Designing an antibody against an HD domain-containing protein from Traorella

How does an antibody hold on to a surface where oily side chains and charges lie side by side? That is the problem posed by our target, an HD domain-containing protein from Traorella, of which we may be seeing just one domain. The site mixes leucines and phenylalanines with acids, bases and loop backbone, and a binder that strips water from a polar group generally has to offer something in return. The structures and binding effects here may be plausible, but all are computed and none is measured.

Here is the target: MKRLERVKSDIFKLYDTIENDFNRQLCRNHHLNVYHEIEKLTDNECLHIAALLHDIGTYLGFRGKHALTSAKFAKEFLEKYHCFNDEELKLIYDVIALHSNKDKVDFYEAELLKQADMNAHHLEDLW

And here is the starting antibody Fv: VH: EVQLVESGGGLVRPGRSLRLSCTVSGFTSKIFYLSWVRQAPGKGLEWISFIISFLKFETKEYAASVKGRFTISRDDSKNIAYLQMNSLKTEDTAVYYCTRIGNLYSGKKITYGMDVWGQGTTVTVSS VL: DIQMTQSPSSLSASVGDRVTITCRTSQDIEDDLAWYQQKPGKAPKLLIFDADNLHTGVPSRFSGSGSGTVFTLTISSLQPEDFAAYYCQQQFDIIYTFGQGTRLEIK

Residues are numbered sequentially along each chain, not by an antibody scheme. Each mutant is made from, and compared with, the best design so far, which we call the baseline.

We begin with heavy-chain Lys109Gln and light-chain Glu30Trp. The lysine, in CDR-H3, lies against target Arg63, positive beside positive, while the CDR-L1 glutamate only grazes that arginine. Here's the takeaway: predicted binding deteriorates sharply. No reliable pose emerges, so we have no contacts to explain the loss or to divide the blame.

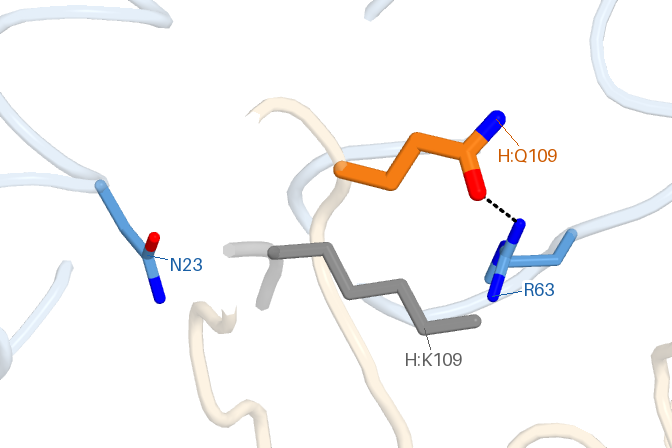
Heavy-chain Lys109Gln near target Asn23 and Arg63, with the old side chain gray, the new one orange and target residues blue. Dashes in these pictures mark polar contacts in a single prediction; the text follows the consensus of the predictions, so the two can differ.

Next is light-chain Asp32Leu, at a CDR-L1 aspartate that forms a salt bridge with target Arg63. Once this mutation is made, the antibody is predicted to bind more tightly, and we have a new baseline. The leucine rests against Arg63, and elsewhere heavy-chain Ser29 and Tyr33 gain hydrogen bonds to the target. An exposed salt bridge often earns little over hydration, so nonpolar contact with the arginine may be the better bargain.

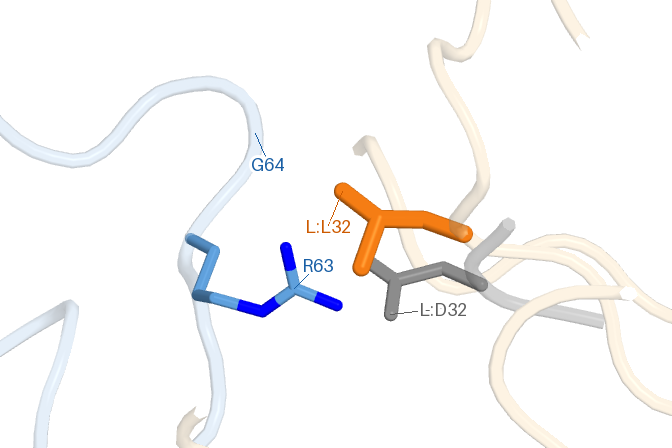
Light-chain Asp32Leu with target Arg63 and Gly64.

Now take heavy-chain Phe54Leu, Tyr105Pro and Ile110Leu with light-chain Tyr96Arg. Phe54, in CDR-H2, touches target Lys13, Leu14 and Thr17. In CDR-H3, Tyr105 meets target Asn20 and Phe22, and Ile110 meets target Asn23, Thr58 and Tyr59. Tyr96, in CDR-L3, touches target Phe62. When we examine computed binding, the result is parity, so the baseline stays. Leu54 and Pro105 give up contacts, Leu110 reaches target Ile18, and Arg96 still meets Phe62. Gains and losses may cancel.

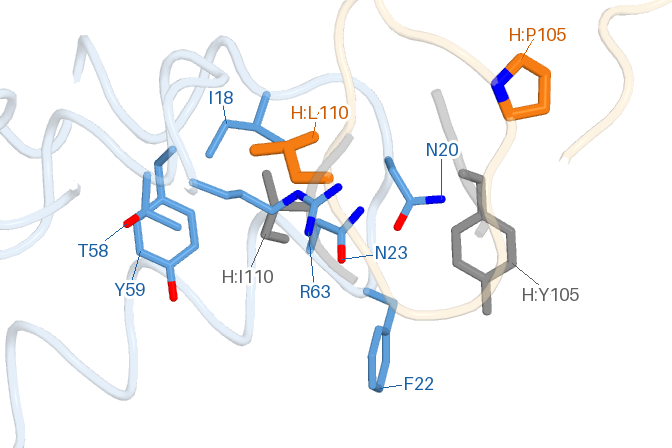
Heavy-chain Ile110Leu and Tyr105Pro with target Ile18, Asn20, Phe22, Asn23 and Tyr59.

Heavy-chain Tyr112Phe alters a CDR-H3 residue that hydrogen-bonds to the backbone of target Tyr59 and lies over Tyr59, Leu60 and Gly61. The mutation keeps predicted affinity about at baseline and is not retained. The hydrogen bond goes, but the ring still covers Leu60 and Gly61, suggesting that the hydroxyl adds little.

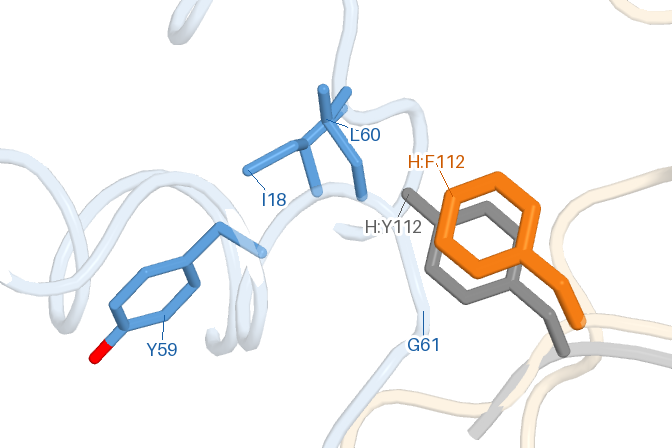
Heavy-chain Tyr112Phe with target Tyr59, Leu60 and Gly61.

Consider heavy-chain Asn103Gln with light-chain Phe92Tyr. The CDR-H3 asparagine hydrogen-bonds to the backbone of target Asn20, and the CDR-L3 phenylalanine lies along target Gly64 and Lys65. This mutant's affinity is expected to rise above the baseline, and both mutations carry forward. Gln103 bonds to the backbone of target Thr17 and Glu19, while heavy-chain Tyr105 gains bonds to that of Glu19 and Asn20. Tyr92 keeps the old contacts. The longer amide plausibly fits this stretch of backbone better, though neither mutation is tested alone.

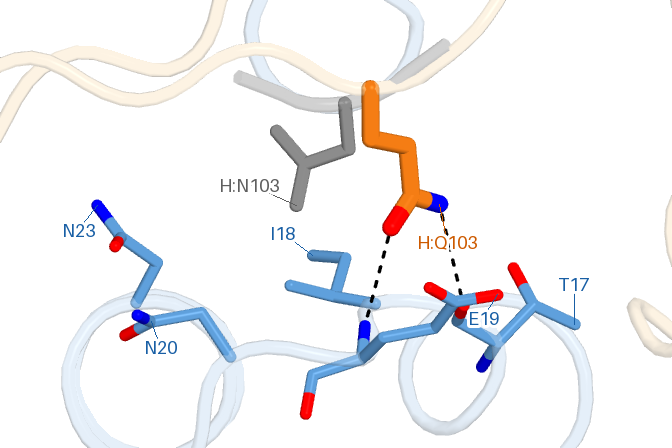
Heavy-chain Asn103Gln with target Thr17, Ile18, Glu19 and Asn20.

Heavy-chain Tyr105His replaces the tyrosine we just saw bonding to that backbone, which also leans on target Asn20 and Asn23. Its modelled affinity versus the baseline? Similar, so tyrosine stays. Histidine touches and hydrogen-bonds to target Glu19, so one polar ring can apparently stand in for another.

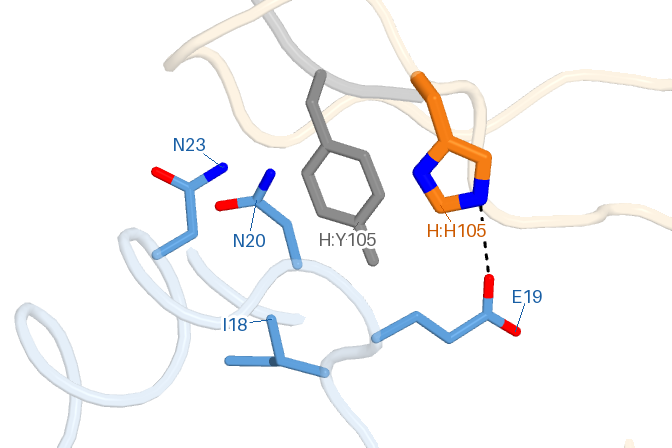
Heavy-chain Tyr105His with target Glu19, Asn20 and Asn23.

Over in CDR-H1, heavy-chain Lys30Leu changes a residue that only brushes target Thr17. The takeaway is that predicted binding holds steady, and we keep the lysine. Leucine hardly reaches Thr17 either, so this position is probably too peripheral to matter much.

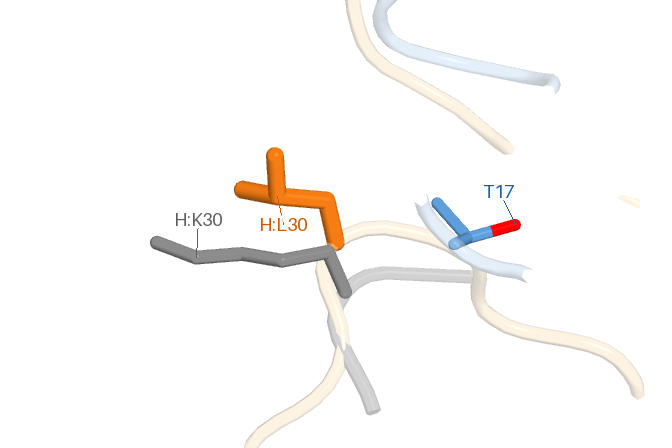
Heavy-chain Lys30Leu with target Thr17.

The next mutant combines heavy-chain Thr28Trp, Ile31Gln and Phe57Gln with light-chain Ile94Glu. In CDR-H1, Thr28 grazes target Glu19 and Ile31 touches target Thr17. Phe57, in CDR-H2, sits against target Leu60, Phe73 and Phe77, and Ile94, in CDR-L3, against target Phe62, Lys72 and Phe73. With these changes, the antibody is predicted to bind far more loosely. There is no trustworthy pose to inspect. Putting polar groups on a hydrophobic patch is a likely cost, but we cannot single out one mutation.

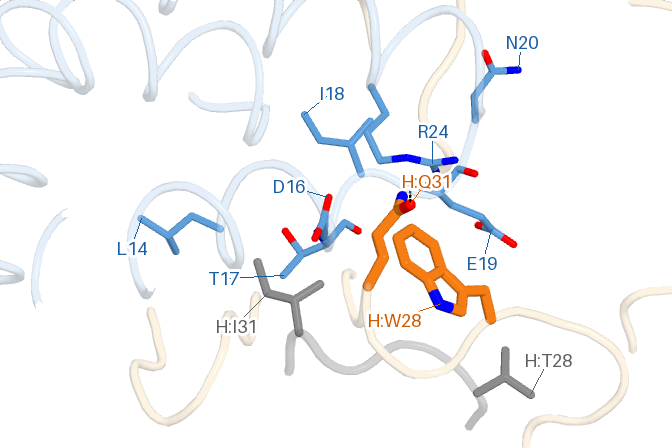
Heavy-chain Ile31Gln and Thr28Trp with target Leu14, Thr17, Ile18 and Glu19.

Heavy-chain Thr59Phe replaces a CDR-H2 threonine that hydrogen-bonds to target Lys72 and Glu76 and touches Phe73. Computed binding comes out on a par with the baseline, which stands. The new ring contacts target Leu60, Phe73, Glu76 and Phe77, but heavy-chain Phe57 leaves Leu60 and Phe73 for other partners. One ring seems simply to take over the other's job.

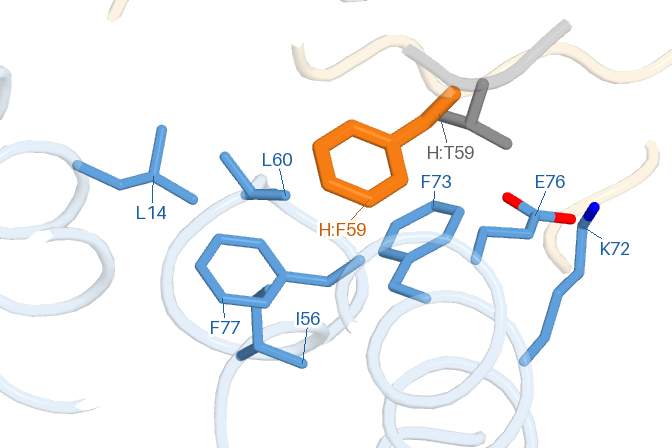
Heavy-chain Thr59Phe with target Leu60, Lys72, Phe73, Glu76 and Phe77.

Heavy-chain Lys109Tyr returns us to the lysine beside target Arg63. It leaves predicted affinity about where it was, and is not kept. Tyrosine lies against the arginine without the charge repulsion, but heavy-chain Ile110 loses its backbone hydrogen bond to Arg63, perhaps offsetting the relief.

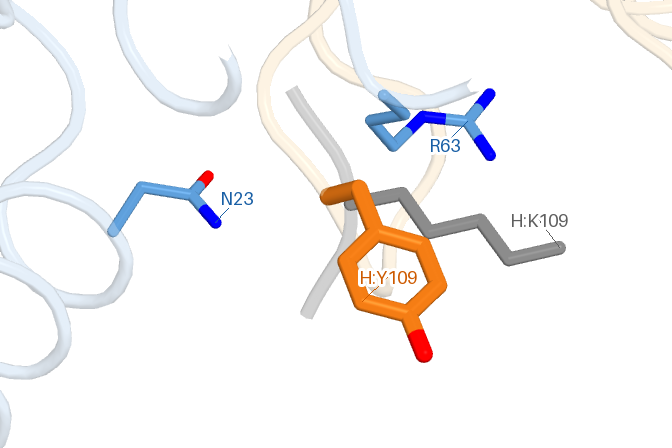
Heavy-chain Lys109Tyr with target Asn23 and Arg63.

Now we combine heavy-chain Tyr33Arg, Lys109Gly and Ile110Leu with light-chain Tyr96Pro. Tyr33, in CDR-H1, and Tyr96 both touch target Phe62. Lys109 adjoins target Arg63, and Ile110 rests on target Ile18 and Tyr59. Affinity is expected to rise, and the whole set becomes the baseline.

Arg33 hydrogen-bonds to the backbone of target Tyr59 and Leu60, and heavy-chain Ile31 and Ile52 also gain contact with Leu60. Leu110 preserves the isoleucine's contacts, Gly109 merely skims target Asn23, and Pro96 has no lasting contact. Arginine is a good donor to backbone carbonyls, and removing the lysine ends a repulsion. Either could help, but their contributions are not separated.

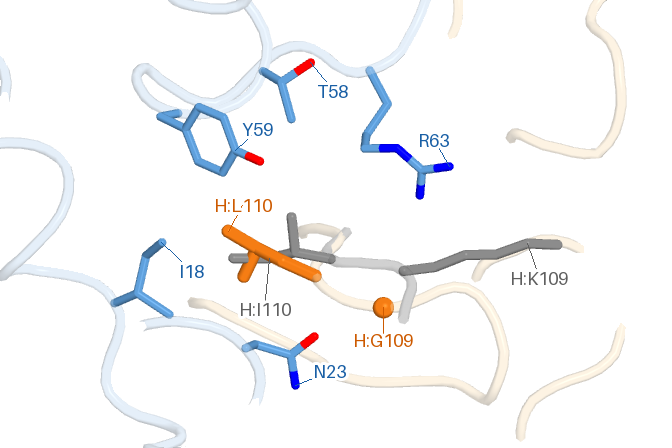
Heavy-chain Ile110Leu and Lys109Gly with target Ile18, Asn23, Tyr59 and Arg63.

Next come heavy-chain Phe54Ile and Thr111Tyr. Phe54 now nestles among target Asp10, Lys13, Leu14 and Phe77, while Thr111, in CDR-H3, hydrogen-bonds to target Arg63. Modelled affinity versus the baseline? Lower. Ile54 shifts to target Thr17 and Tyr59, and Tyr111 scarcely reaches Arg63. The cost could lie in the vacated ring site, the missing hydrogen bond, or both.

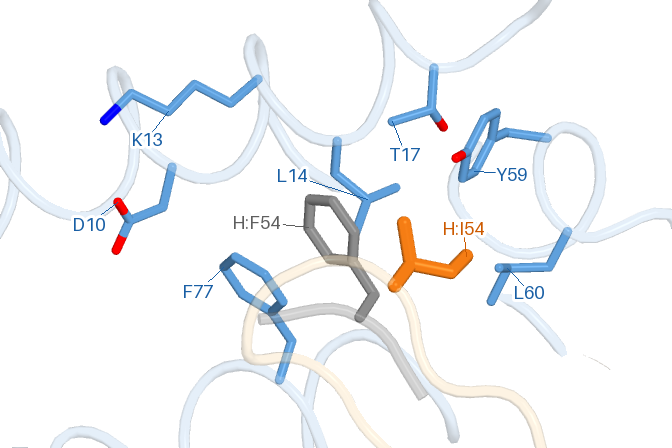
Heavy-chain Phe54Ile with target Asp10, Lys13, Leu14, Thr17, Tyr59 and Phe77.

Take heavy-chain Leu55His and Leu110Asp. Leu55, in CDR-H2, touches target Asp10. Leu110 lies on target Ile18 and Tyr59 and makes a backbone hydrogen bond to Arg63. The takeaway here is that predicted binding deteriorates. His55 finds no stable partner, and Asp110 trades the leucine's contacts for a hydrogen bond and contact with target Asn23. A carboxylate probably suits the nonpolar surface of Ile18 and Tyr59 poorly, though His55 may share the blame.

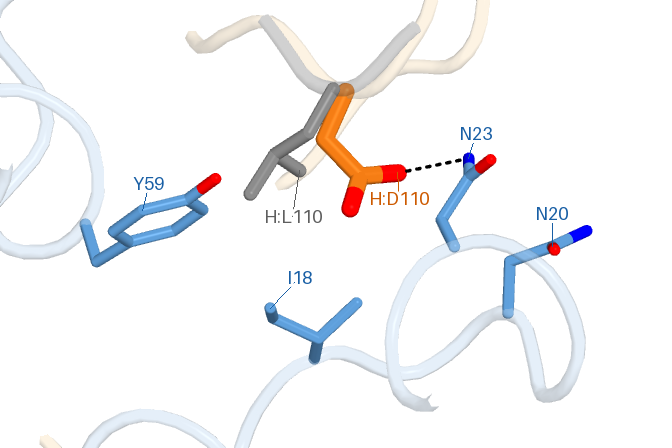
Heavy-chain Leu110Asp with target Ile18, Asn23 and Tyr59.

Another mutant carries heavy-chain Arg33Gln, Phe54Tyr, Leu110Asp and Tyr112Leu. Arg33 and Tyr112 hydrogen-bond to the target backbone from Thr58 to Leu60, while Phe54 and Leu110 occupy the sites just described. Once these mutations are in, the antibody is predicted to bind much more loosely. Those bonds disappear, Gln33 and Asp110 hardly meet the target, Tyr54 touches only target Leu14 and Thr17, and Leu112 moves to target Arg63. Several supports seem to fail together.

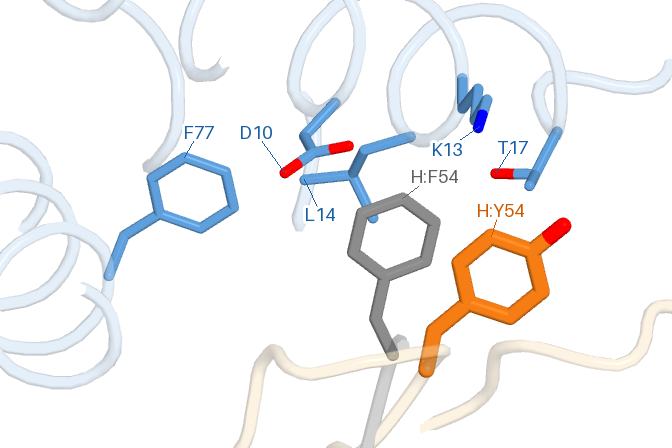
Heavy-chain Phe54Tyr with target Asp10, Lys13, Leu14, Thr17 and Phe77.

Now consider heavy-chain Leu55Asn, Gln103Trp and Tyr112Glu with light-chain Tyr92Gln. On the target, the old residues respectively meet Asp10, the Thr17 to Glu19 stretch, Thr58 and Gly61, and Gly64 and Lys65. When we examine computed binding, the result is a large loss. The pose shifts, Asn55 and Gln92 disengage, and Trp103 lands on target Gly61. Glu112 does form a salt bridge with target Arg63, but this apparently cannot repay the lost hydrogen bonds to the target backbone.

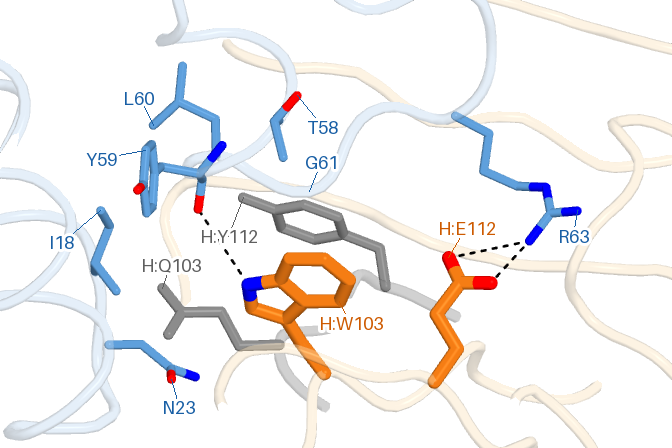
Heavy-chain Gln103Trp and Tyr112Glu with target Ile18, Thr58, Gly61 and Arg63.

We turn to heavy-chain Arg33Ile, Ile52Val and Phe54Met with light-chain Gln91His. Arg33 holds the backbone of target Tyr59 and Leu60, Ile52 in CDR-H2 covers target Leu60 and Phe62, and Phe54 spans target Asp10, Lys13, Leu14 and Phe77. Gln91, in CDR-L3, grazes target Gly64. Affinity is expected to sink far below the baseline. Of the new residues, only Met54 keeps a steady contact, with target Leu14. The shorter side chains at heavy-chain 33 and 52 probably cannot reach, though no mutation is isolated.

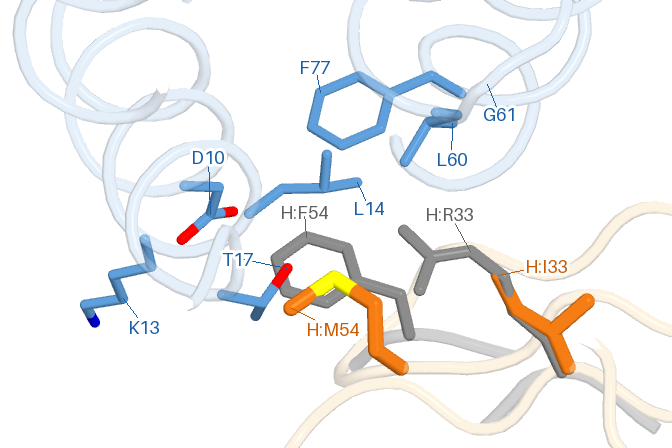
Heavy-chain Phe54Met and Arg33Ile with target Asp10, Lys13, Leu14, Leu60 and Phe77.

Light-chain Tyr92Ser replaces the ring lying along target Gly64 and Lys65. Its modelled affinity versus the baseline is similar, and tyrosine stays. Serine makes only glancing contact with those residues, which suggests that the ring contributes little.

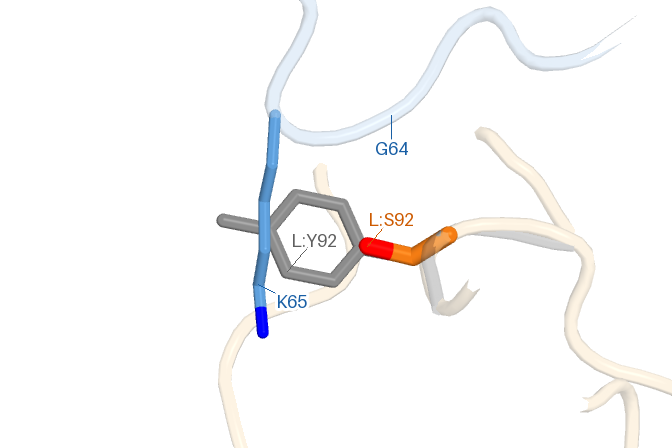
Light-chain Tyr92Ser with target Gly64 and Lys65.

The best design, then, carries heavy-chain Tyr33Arg, Asn103Gln, Lys109Gly and Ile110Leu with light-chain Asp32Leu, Phe92Tyr and Tyr96Pro. It is predicted to bind far better than the start, with a confidently modelled interface.

Here is its sequence: VH: EVQLVESGGGLVRPGRSLRLSCTVSGFTSKIFRLSWVRQAPGKGLEWISFIISFLKFETKEYAASVKGRFTISRDDSKNIAYLQMNSLKTEDTAVYYCTRIGQLYSGKGLTYGMDVWGQGTTVTVSS VL: DIQMTQSPSSLSASVGDRVTITCRTSQDIEDLLAWYQQKPGKAPKLLIFDADNLHTGVPSRFSGSGSGTVFTLTISSLQPEDFAAYYCQQQYDIIPTFGQGTRLEIK

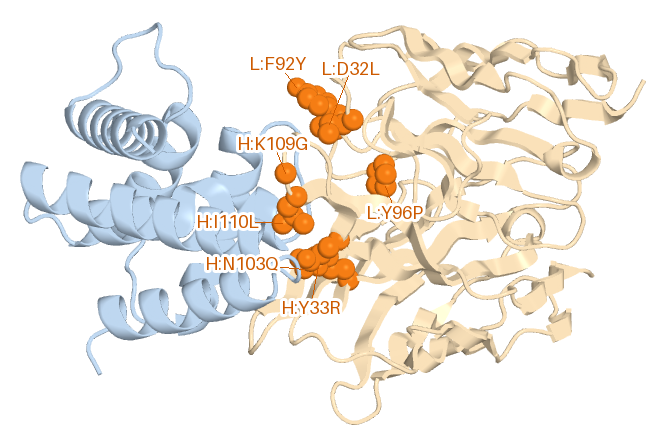
The whole final complex, with the target pale blue, the antibody pale orange and side chains that differ from the start as orange spheres.

So what does this target want? The predictions favor hydrophobic cover for target Leu60, Phe62, Phe73 and Phe77, supplied by heavy-chain Ile31, Phe50, Ile52 and Phe57 and light-chain Ile94. They favor phenylalanine at heavy-chain 54, and leucine or isoleucine at heavy-chain 110 against target Ile18 and Tyr59. They also favor long hydrogen-bond donors that reach the target backbone, as heavy-chain Arg33 and Gln103 do. Much of this rests on grouped mutations, and the one isolated gain is leucine at light-chain 32, against target Arg63.

The predictions accept tyrosine or phenylalanine at heavy-chain 112, and leave some freedom at heavy-chain 30, 59 and 105 and light-chain 92. They disfavor designs that put acids or amides on the hydrophobic patches, shorten the side chains reaching target Leu60, or give up hydrogen bonds to the target backbone for a salt bridge with Arg63.